Side-chain replacements in a minibinder against a bacterial glyoxalase-family protein

The target was a bacterial glyoxalase/bleomycin resistance protein/dioxygenase.

Target sequence: MSIESASLTVVTNHLPQTRLFYEAHFGAYSVFDCAWYVVLRFKSSSGQEICLIEPQSGMNVFAGGAFLNLQVKDVDQLHARLSAAGLSPVVPLEDHPWGDRGFGVLDPAGLIVYCYQSIAPAAEFQKYFIINP

Starting binder sequence: MKLRKISREDLPYNYLEVLASMRQIARLSGTSLILLEMYVDDDGDLHFVLEDSEGERSTEVAKMPDR

This is the structural model for those sequences.
């Protein structure tokens, strides 16, 4: 069996602001919209999506404990652009020994969006690393 | 066939699968879809009135599983 696609649905009381966050800062656009459920697609070759929904009966509002990882072509340029737009990272832009350079911002629903670019891992991490699985 | 207009609270528990199907229809057609109205028919199936990015309206029917 193979999985054909995957996406995350975030339950939020801040759907309009969260939608705008992805549209304004990450070039997302809506492919389905019924006001209380919105599917946003990123402009990428694979068409990755994030979904937003207002709380339904029996659902808990998202309360953290998850990260969305966005791999980008130029993390420094993105960091500069978001900083100029007034966003302050909750995870500062740094090189990390496990092989990425990235920063994290908080979306209005409380989801951490970790934006990163791959770099070579530090030597102490390379011994645990399978480069071509 | 008689159609009864419904709202969000009238949707069955599996409505997220229905919404995912509408998302896929929009992706394959190359358009964005806005859900305008929802109805249920005598068989319990959902009817979604949709508007695309050019303002054209259509109706999609989602067959609901028996309970």
């Amino acid at each position: 069996m193979s999985i054909e696609s995957a996406s995350l649905t975030v339950v939020t009381n801040h759907l309009p602001q969260t939608r705008l966050f992805y549209e304004a800062h990450f070039g997302a656009y809506s492919v389905f919209d019924c006001a209380w459920y919105v599917v946003l697609r990123f402009k990428s070759s694979s068409g990755q999506e994030i979904c937003l929904i207002e709380p339904q009966s029996g659902m808990n509002v998202f309360a953290g404990g998850a990260f969305l990882n966005l791999q980008v072509k130029d993390v420094d340029q993105l960091h500069a652009r978001l900083s100029a737009a007034g966003l302050s990272p909750v995870v500062p832009l740094e090189d990390h020994p496990w092989g990425d350079r990235g920063f994290g911002v908080l979306d209005p629903a409380g989801l951490i969006v970790y934006c990163y670019q791959s770099i070579a891992p530090a030597a102490e991490f390379q011994k645990y690393f399978i480069i071509n699985p | 066939m008689k159609l009864r207009k419904i709202s969000r609270e009238d949707l069955p528990y599996n409505y997220l699968e229905v919404l995912a199907s509408m998302r896929q229809i929009a992706r394959l057609s190359g358009t964005s879809l806005i859900l305008l109205e929802m109805y249920v028919d005598d068989d319990g199936d959902l009817h979604f009135v949709l508007e695309d990015s050019e303002g054209e309206r259509s109706t999609e029917v989602a067959k609901m599983p028996d309970r």

All structures and binding effects described here were computed rather than measured.

Trial 1. Y13D+V40E placed acidic side chains at binder Tyr13, in a loop, and Val40, in the first strand, neither of which touched the target consistently. Here the pair raised predicted binding and became the working design. Neither new residue made a lasting contact, so the contacts did not explain the gain.

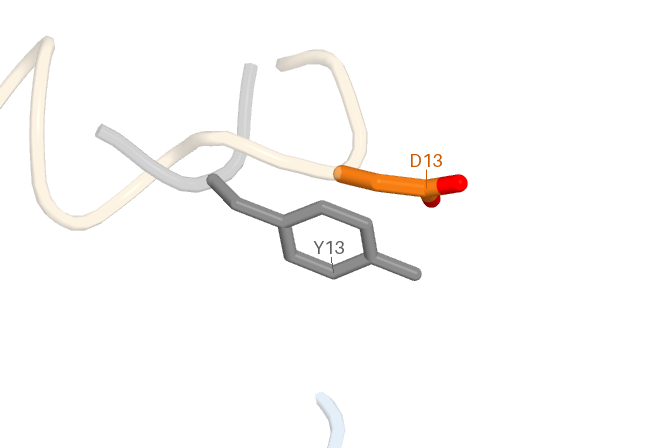
Y13D, with the old side chain gray and the new one orange; target residues, blue in other close-ups, are too distant to be drawn. Dashes in these pictures mark polar contacts in a single prediction; the text counts only contacts that most of the models share.

Trial 2. Y15I replaced a binder loop tyrosine that rested against target Met59. Judged against the working design, it conferred improved predicted binding and was carried forward. Ile15 reached target Trp36 and Gln56 as well as Met59, while binder Leu33 gained packing against target Phe32. The compact, branched side chain probably fitted this patch better than the ring.

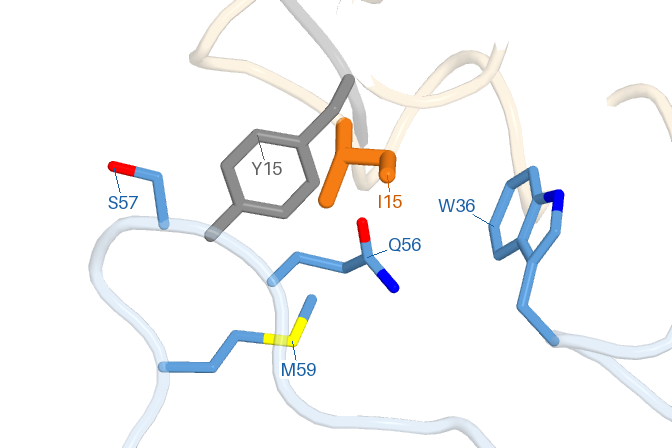
Y15I beside target Trp36, Gln56, Ser57 and Met59.

Trial 3. I34H+L50I altered both Ile34, which grazed target Asp33 from the binder's first strand, and Leu50, which met target Phe32 from the second. The pair amounted to a large loss for predicted binding and was set aside. His34 hydrogen-bonded to the backbone and side chain of Asp33, but Ile50 scarcely reached Phe32. The new bonds may not have repaid the lost packing, although neither replacement was tested alone.

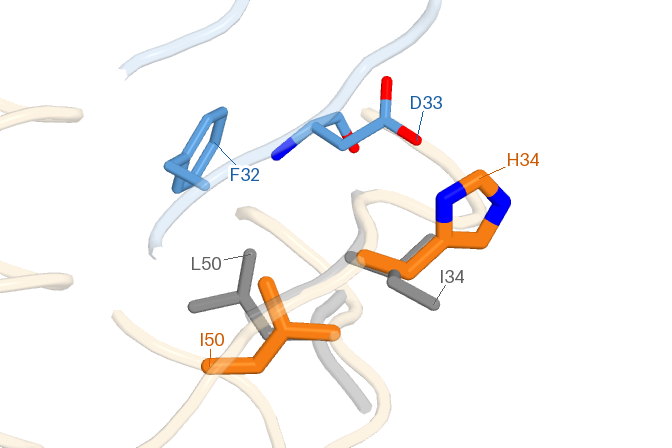
I34H+L50I with target Phe32 and Asp33.

Trial 4. S32R+L33N changed binder Ser32, a loop residue hydrogen-bonded to the backbone of target Ser30, and Leu33, a strand residue that paired with the backbone of target Val31 and Asp33 and lay against Phe32. This form was predicted to grip the target far less tightly and was dropped. It had no reliable modelled placement. Asparagine generally suits strands poorly and arginine is bulky, so either could have disturbed the pairing.

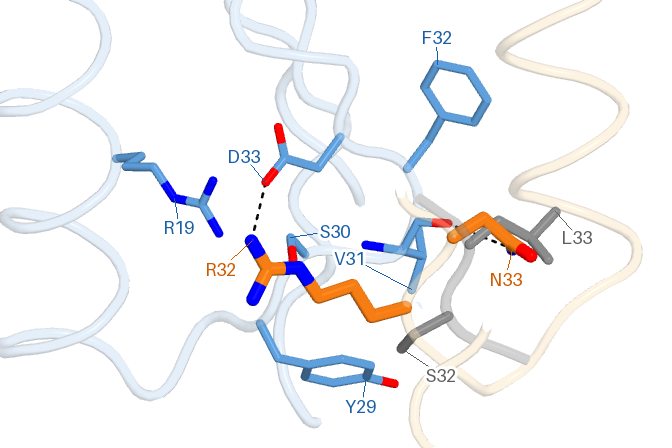
S32R+L33N near target Ser30, Val31, Phe32 and Asp33.

Trial 5. L16F+L28E replaced two leucines of the binder's first helix that had no persistent target contact. Here the replacements raised predicted binding, and both entered the working design. Phe16 and Glu28 likewise lacked steady partners on the target, leaving the improvement unexplained by contacts.

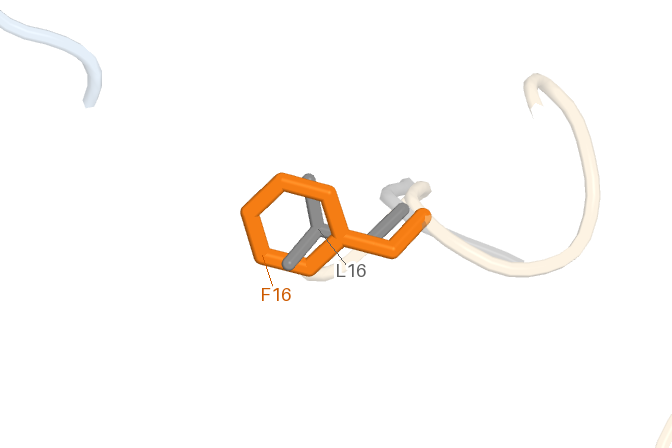
L16F, with no target residue near enough to be drawn.

Trial 6. R23S+A26G shortened two binder helix residues: Arg23, which lay against and hydrogen-bonded to target Tyr37, and Ala26, which touched target Val31 and Phe32. Relative to the working design, the pair conferred greatly diminished predicted binding and was not kept. Both new residues only brushed the target. Binder Leu33 lost target Phe32, although binder Ile25 gained it and Phe16 reached target Met59. Looser packing, the missing hydrogen bond and glycine's tendency to weaken helices were all plausible causes.

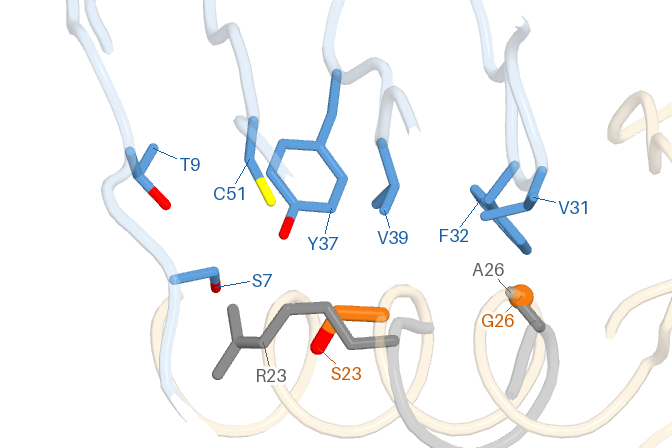
R23S+A26G facing target Val31, Phe32, Tyr37 and Val39.

Trial 7. M22I replaced the binder helix methionine that nestled among target Phe32, Cys34, Trp36 and Tyr37. It represented a large loss for computed binding, and methionine was retained. Ile22 kept only Phe32 and Tyr37, and binder Arg23, Ala26 and Leu33 also lost packing. The shorter, branched side chain apparently could not span this largely aromatic surface.

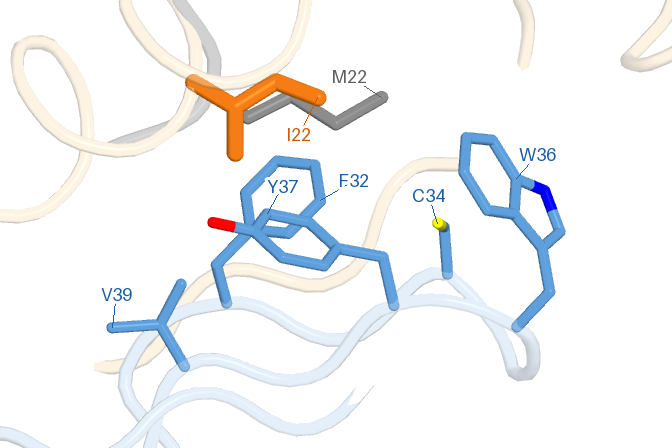
M22I among target Phe32, Cys34, Trp36 and Tyr37.

Trial 8. D10E+K63I changed binder loop residues Asp10 and Lys63, neither in regular contact with the target. This form was expected to grip less tightly and was not adopted. The new residues made no steady contacts either, but binder Ile15 lost target Gln56. The effect may have been indirect.

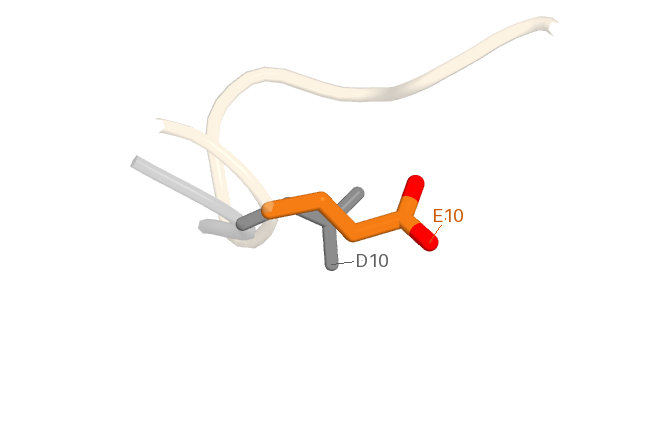
D10E, with no target residue within drawing distance.

Trial 9. M22Q+L33Y altered binder Met22, which spanned target Phe32, Cys34, Trp36 and Tyr37, and Leu33, which paired with the target strand and touched Phe32. Here predicted binding fell sharply, and the working design stood. No dependable bound arrangement emerged. A polar amide in the nonpolar patch, or a bulky ring beside it, may have been responsible.

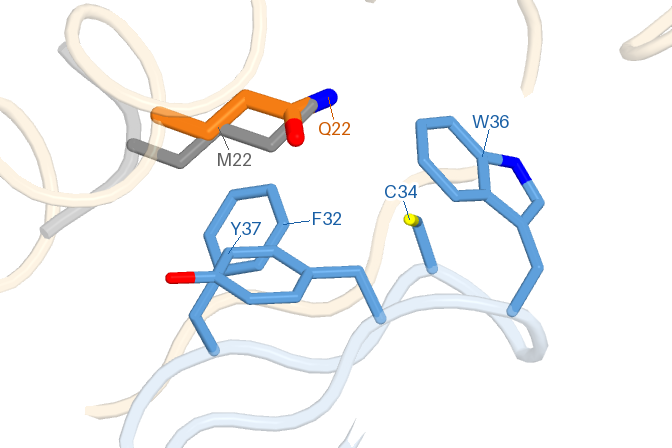
M22Q with target Phe32, Cys34, Trp36 and Tyr37.

Trial 10. L33Q+I34Y replaced neighbours in the binder's pairing strand, where Leu33 touched target Phe32 and Ile34 skimmed target Asp33. Judged against the working design, the pair conferred much weaker predicted binding and was discarded. Gln33 preserved the backbone hydrogen bonds, and Tyr34 lay against Asp33. However, binder positions 26, 33 and 35 lost their packing on Phe32, while new contacts arose elsewhere, including one between binder Ile25 and that ring. Backbone pairing thus seemed insufficient without the original nonpolar packing.

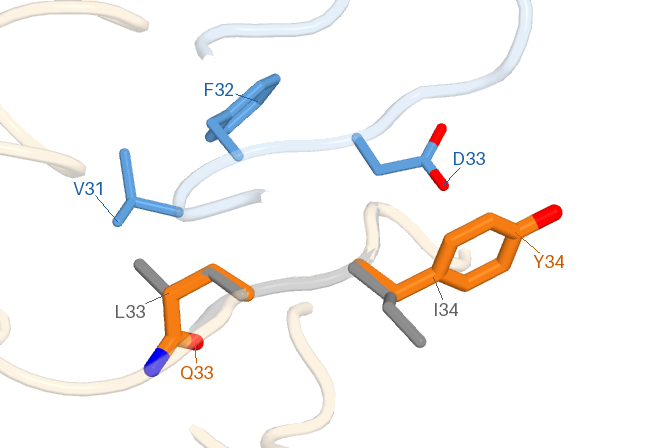
L33Q+I34Y alongside target Val31, Phe32 and Asp33.

Trial 11. L19E+R23D introduced acids into the binder helix at Leu19, which contacted target Trp36, Tyr37 and Ile53, and Arg23, which engaged Tyr37. The result was a large loss for predicted binding, and neither replacement was kept. The variant could not be positioned with confidence. Burying negative charges against this mostly nonpolar surface would probably have been costly.

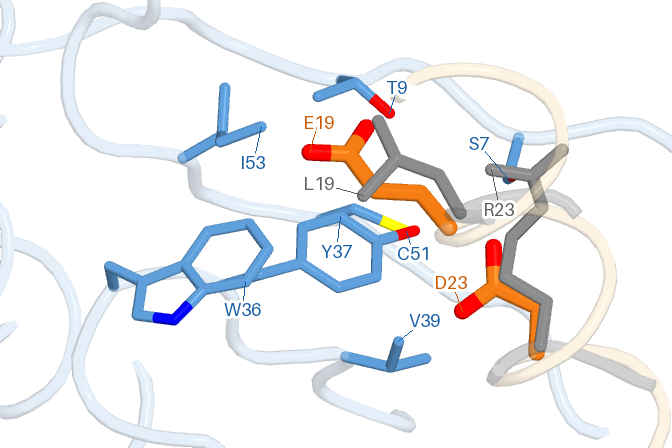
L19E+R23D laid onto the earlier design's pose, near target Trp36, Tyr37 and Ile53.

Trial 12. L19T+T31Y changed binder Leu19, seated against target Trp36, Tyr37 and Ile53, and loop residue Thr31, which just reached target Val31. This form was predicted to grip about as tightly, and the working design was unchanged. Thr19 retained only Tyr37, Tyr31 remained marginal, and binder Phe16 gained target Met59. Position 19 appeared to tolerate a smaller, uncharged residue, although compensation by the other changes could not be excluded.

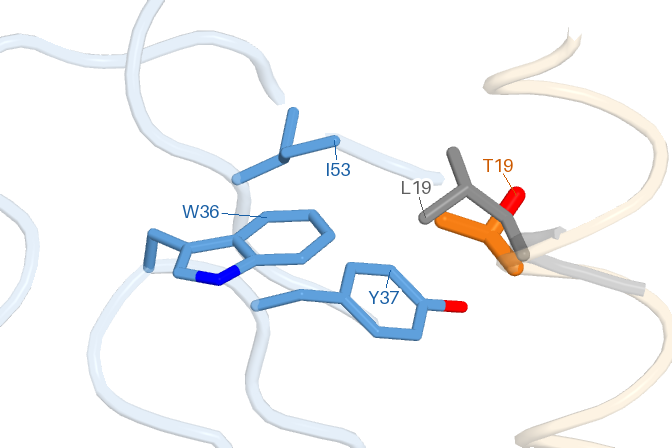
L19T with target Trp36, Tyr37 and Ile53.

Trial 13. S32Y+I34H placed rings at binder Ser32, the loop residue bonded to the backbone of target Ser30, and Ile34, the strand residue grazing target Asp33. Here the pair greatly lowered predicted binding and was rejected. Tyr32 exchanged the hydrogen bond for packing against Ser30 and Asp33, and His34 bonded to the Asp33 backbone. Binder Ala26 and Leu35 lost target Phe32, suggesting that the new contacts came at the expense of more useful ones.

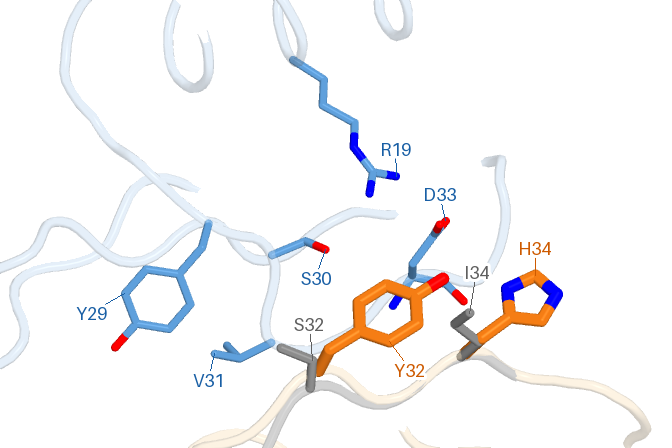
S32Y+I34H near target Ser30, Val31 and Asp33.

Trial 14. M22I+R27Q changed binder helix residues Met22, which touched target Phe32, Cys34, Trp36 and Tyr37, and Arg27, which lightly met target Ser5. Compared with the working design, the pair conferred far poorer predicted binding and was not retained. Ile22 again missed Cys34 and Trp36, and Gln27 only skimmed target Arg41. Given trial 7, M22I was probably sufficient to explain the loss.

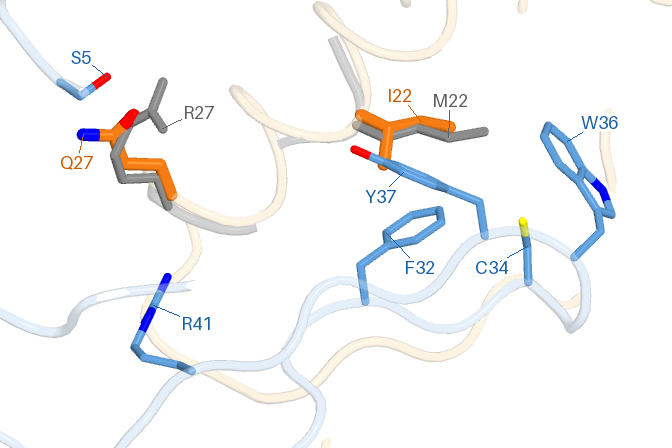
M22I+R27Q with target Ser5, Phe32, Cys34, Trp36, Tyr37 and Arg41.

Trial 15. M22L put leucine in place of the same binder methionine, within the patch of target Phe32, Cys34, Trp36 and Tyr37. It proved a large loss for modelled binding and was set aside. Leu22 reached neither Cys34 nor Trp36, and binder Ala26, Leu33 and Leu50 lost Phe32. Since leucine is nonpolar and suits helices, methionine's advantage probably lay in its length and flexibility.

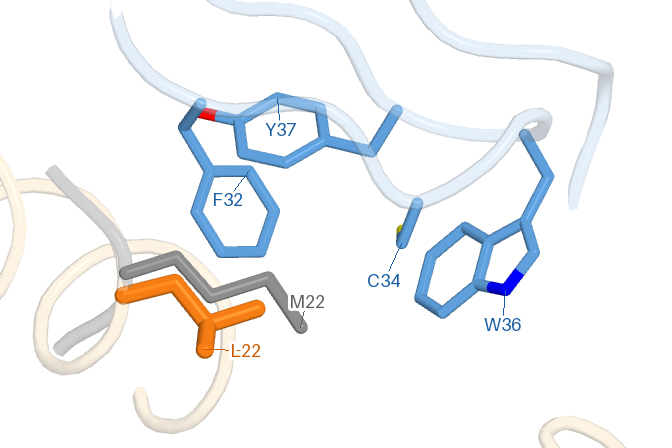
M22L among target Phe32, Cys34, Trp36 and Tyr37.

Trial 16. R27A+L35F altered binder Arg27, which grazed target Ser5 from the helix, and strand residue Leu35, which contacted target Phe32 and Cys34 and paired with the Asp33 backbone. This form was predicted to grip far less tightly and was dropped. Its placement on the target was uncertain. Phenylalanine may have crowded the paired strands, although a contribution from R27A remained possible.

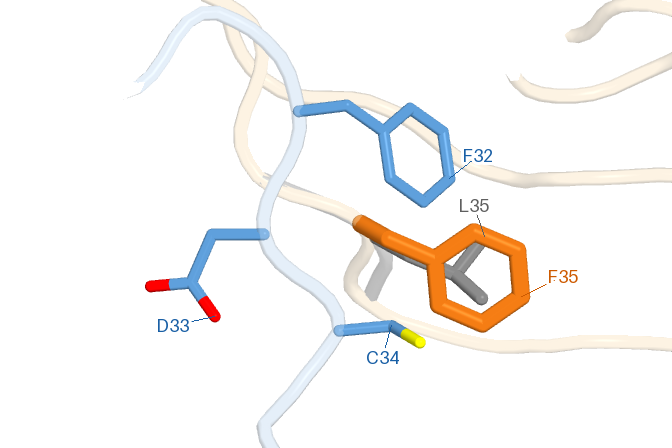
L35F beside target Phe32, Asp33 and Cys34.

Trial 17. R8S+L11E replaced binder loop residues Arg8 and Leu11, which both leaned on target Trp36, with Arg8 also forming a salt bridge to target Glu54. Here the pair lowered predicted binding steeply and was not kept. Ser8 had no lasting contact, while Glu11 met target Gln56 and Ser57 and hydrogen-bonded to the latter's backbone. These contacts probably could not offset the lost salt bridge and tryptophan packing.

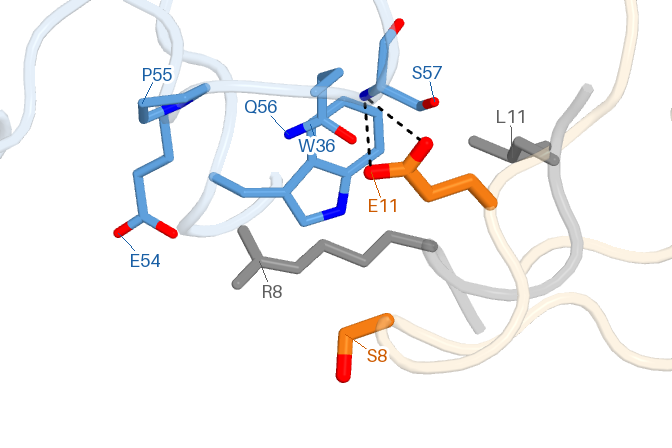
R8S+L11E near target Trp36, Glu54, Gln56 and Ser57.

The best design overall was that of trial 5, carrying Y13D+Y15I+L16F+L28E+V40E, and its predicted binding ranked far above that of the starting binder.

Final sequence: MKLRKISREDLPDNIFEVLASMRQIARESGTSLILLEMYEDDDGDLHFVLEDSEGERSTEVAKMPDR

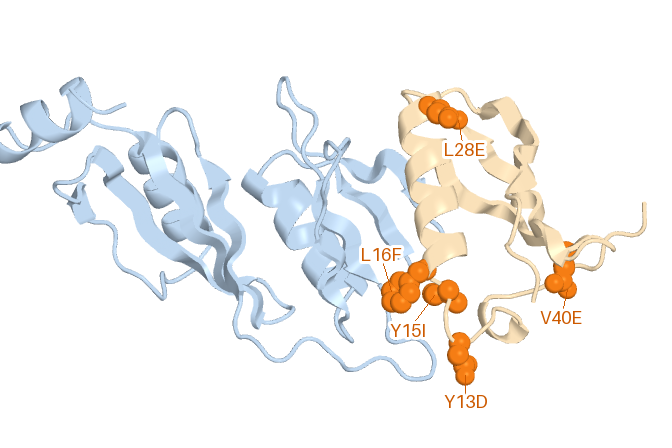
The final complex, with the target pale blue, the binder pale orange and side chains that differ from the start as orange spheres.

Taken together, the predictions favored nonpolar packing around target Phe32, Trp36 and Tyr37, alongside backbone pairing with target Val31 and Asp33. In the binder helix, the clearest preference was for long, flexible Met22 over leucine or isoleucine, supported by an uncharged residue at 19, Arg23 and small Ala26. In the binder's strands, the favored design placed leucines at 33, 35 and 50 against target Phe32, with binder Ser32 adding a hydrogen bond nearby. In its loops, isoleucine was preferred to tyrosine at 15, joining Leu11 and Arg8 on target Trp36, with Arg8 also pairing with target Glu54.

Apart from those at 15 and 22, these preferences were inferred from paired replacements and were less certain. The predictions generally disfavored acids or glycine on the helix's contact face, polar or bulky replacements along the pairing strand, and new hydrogen bonds obtained at the cost of packing against the target's aromatic rings.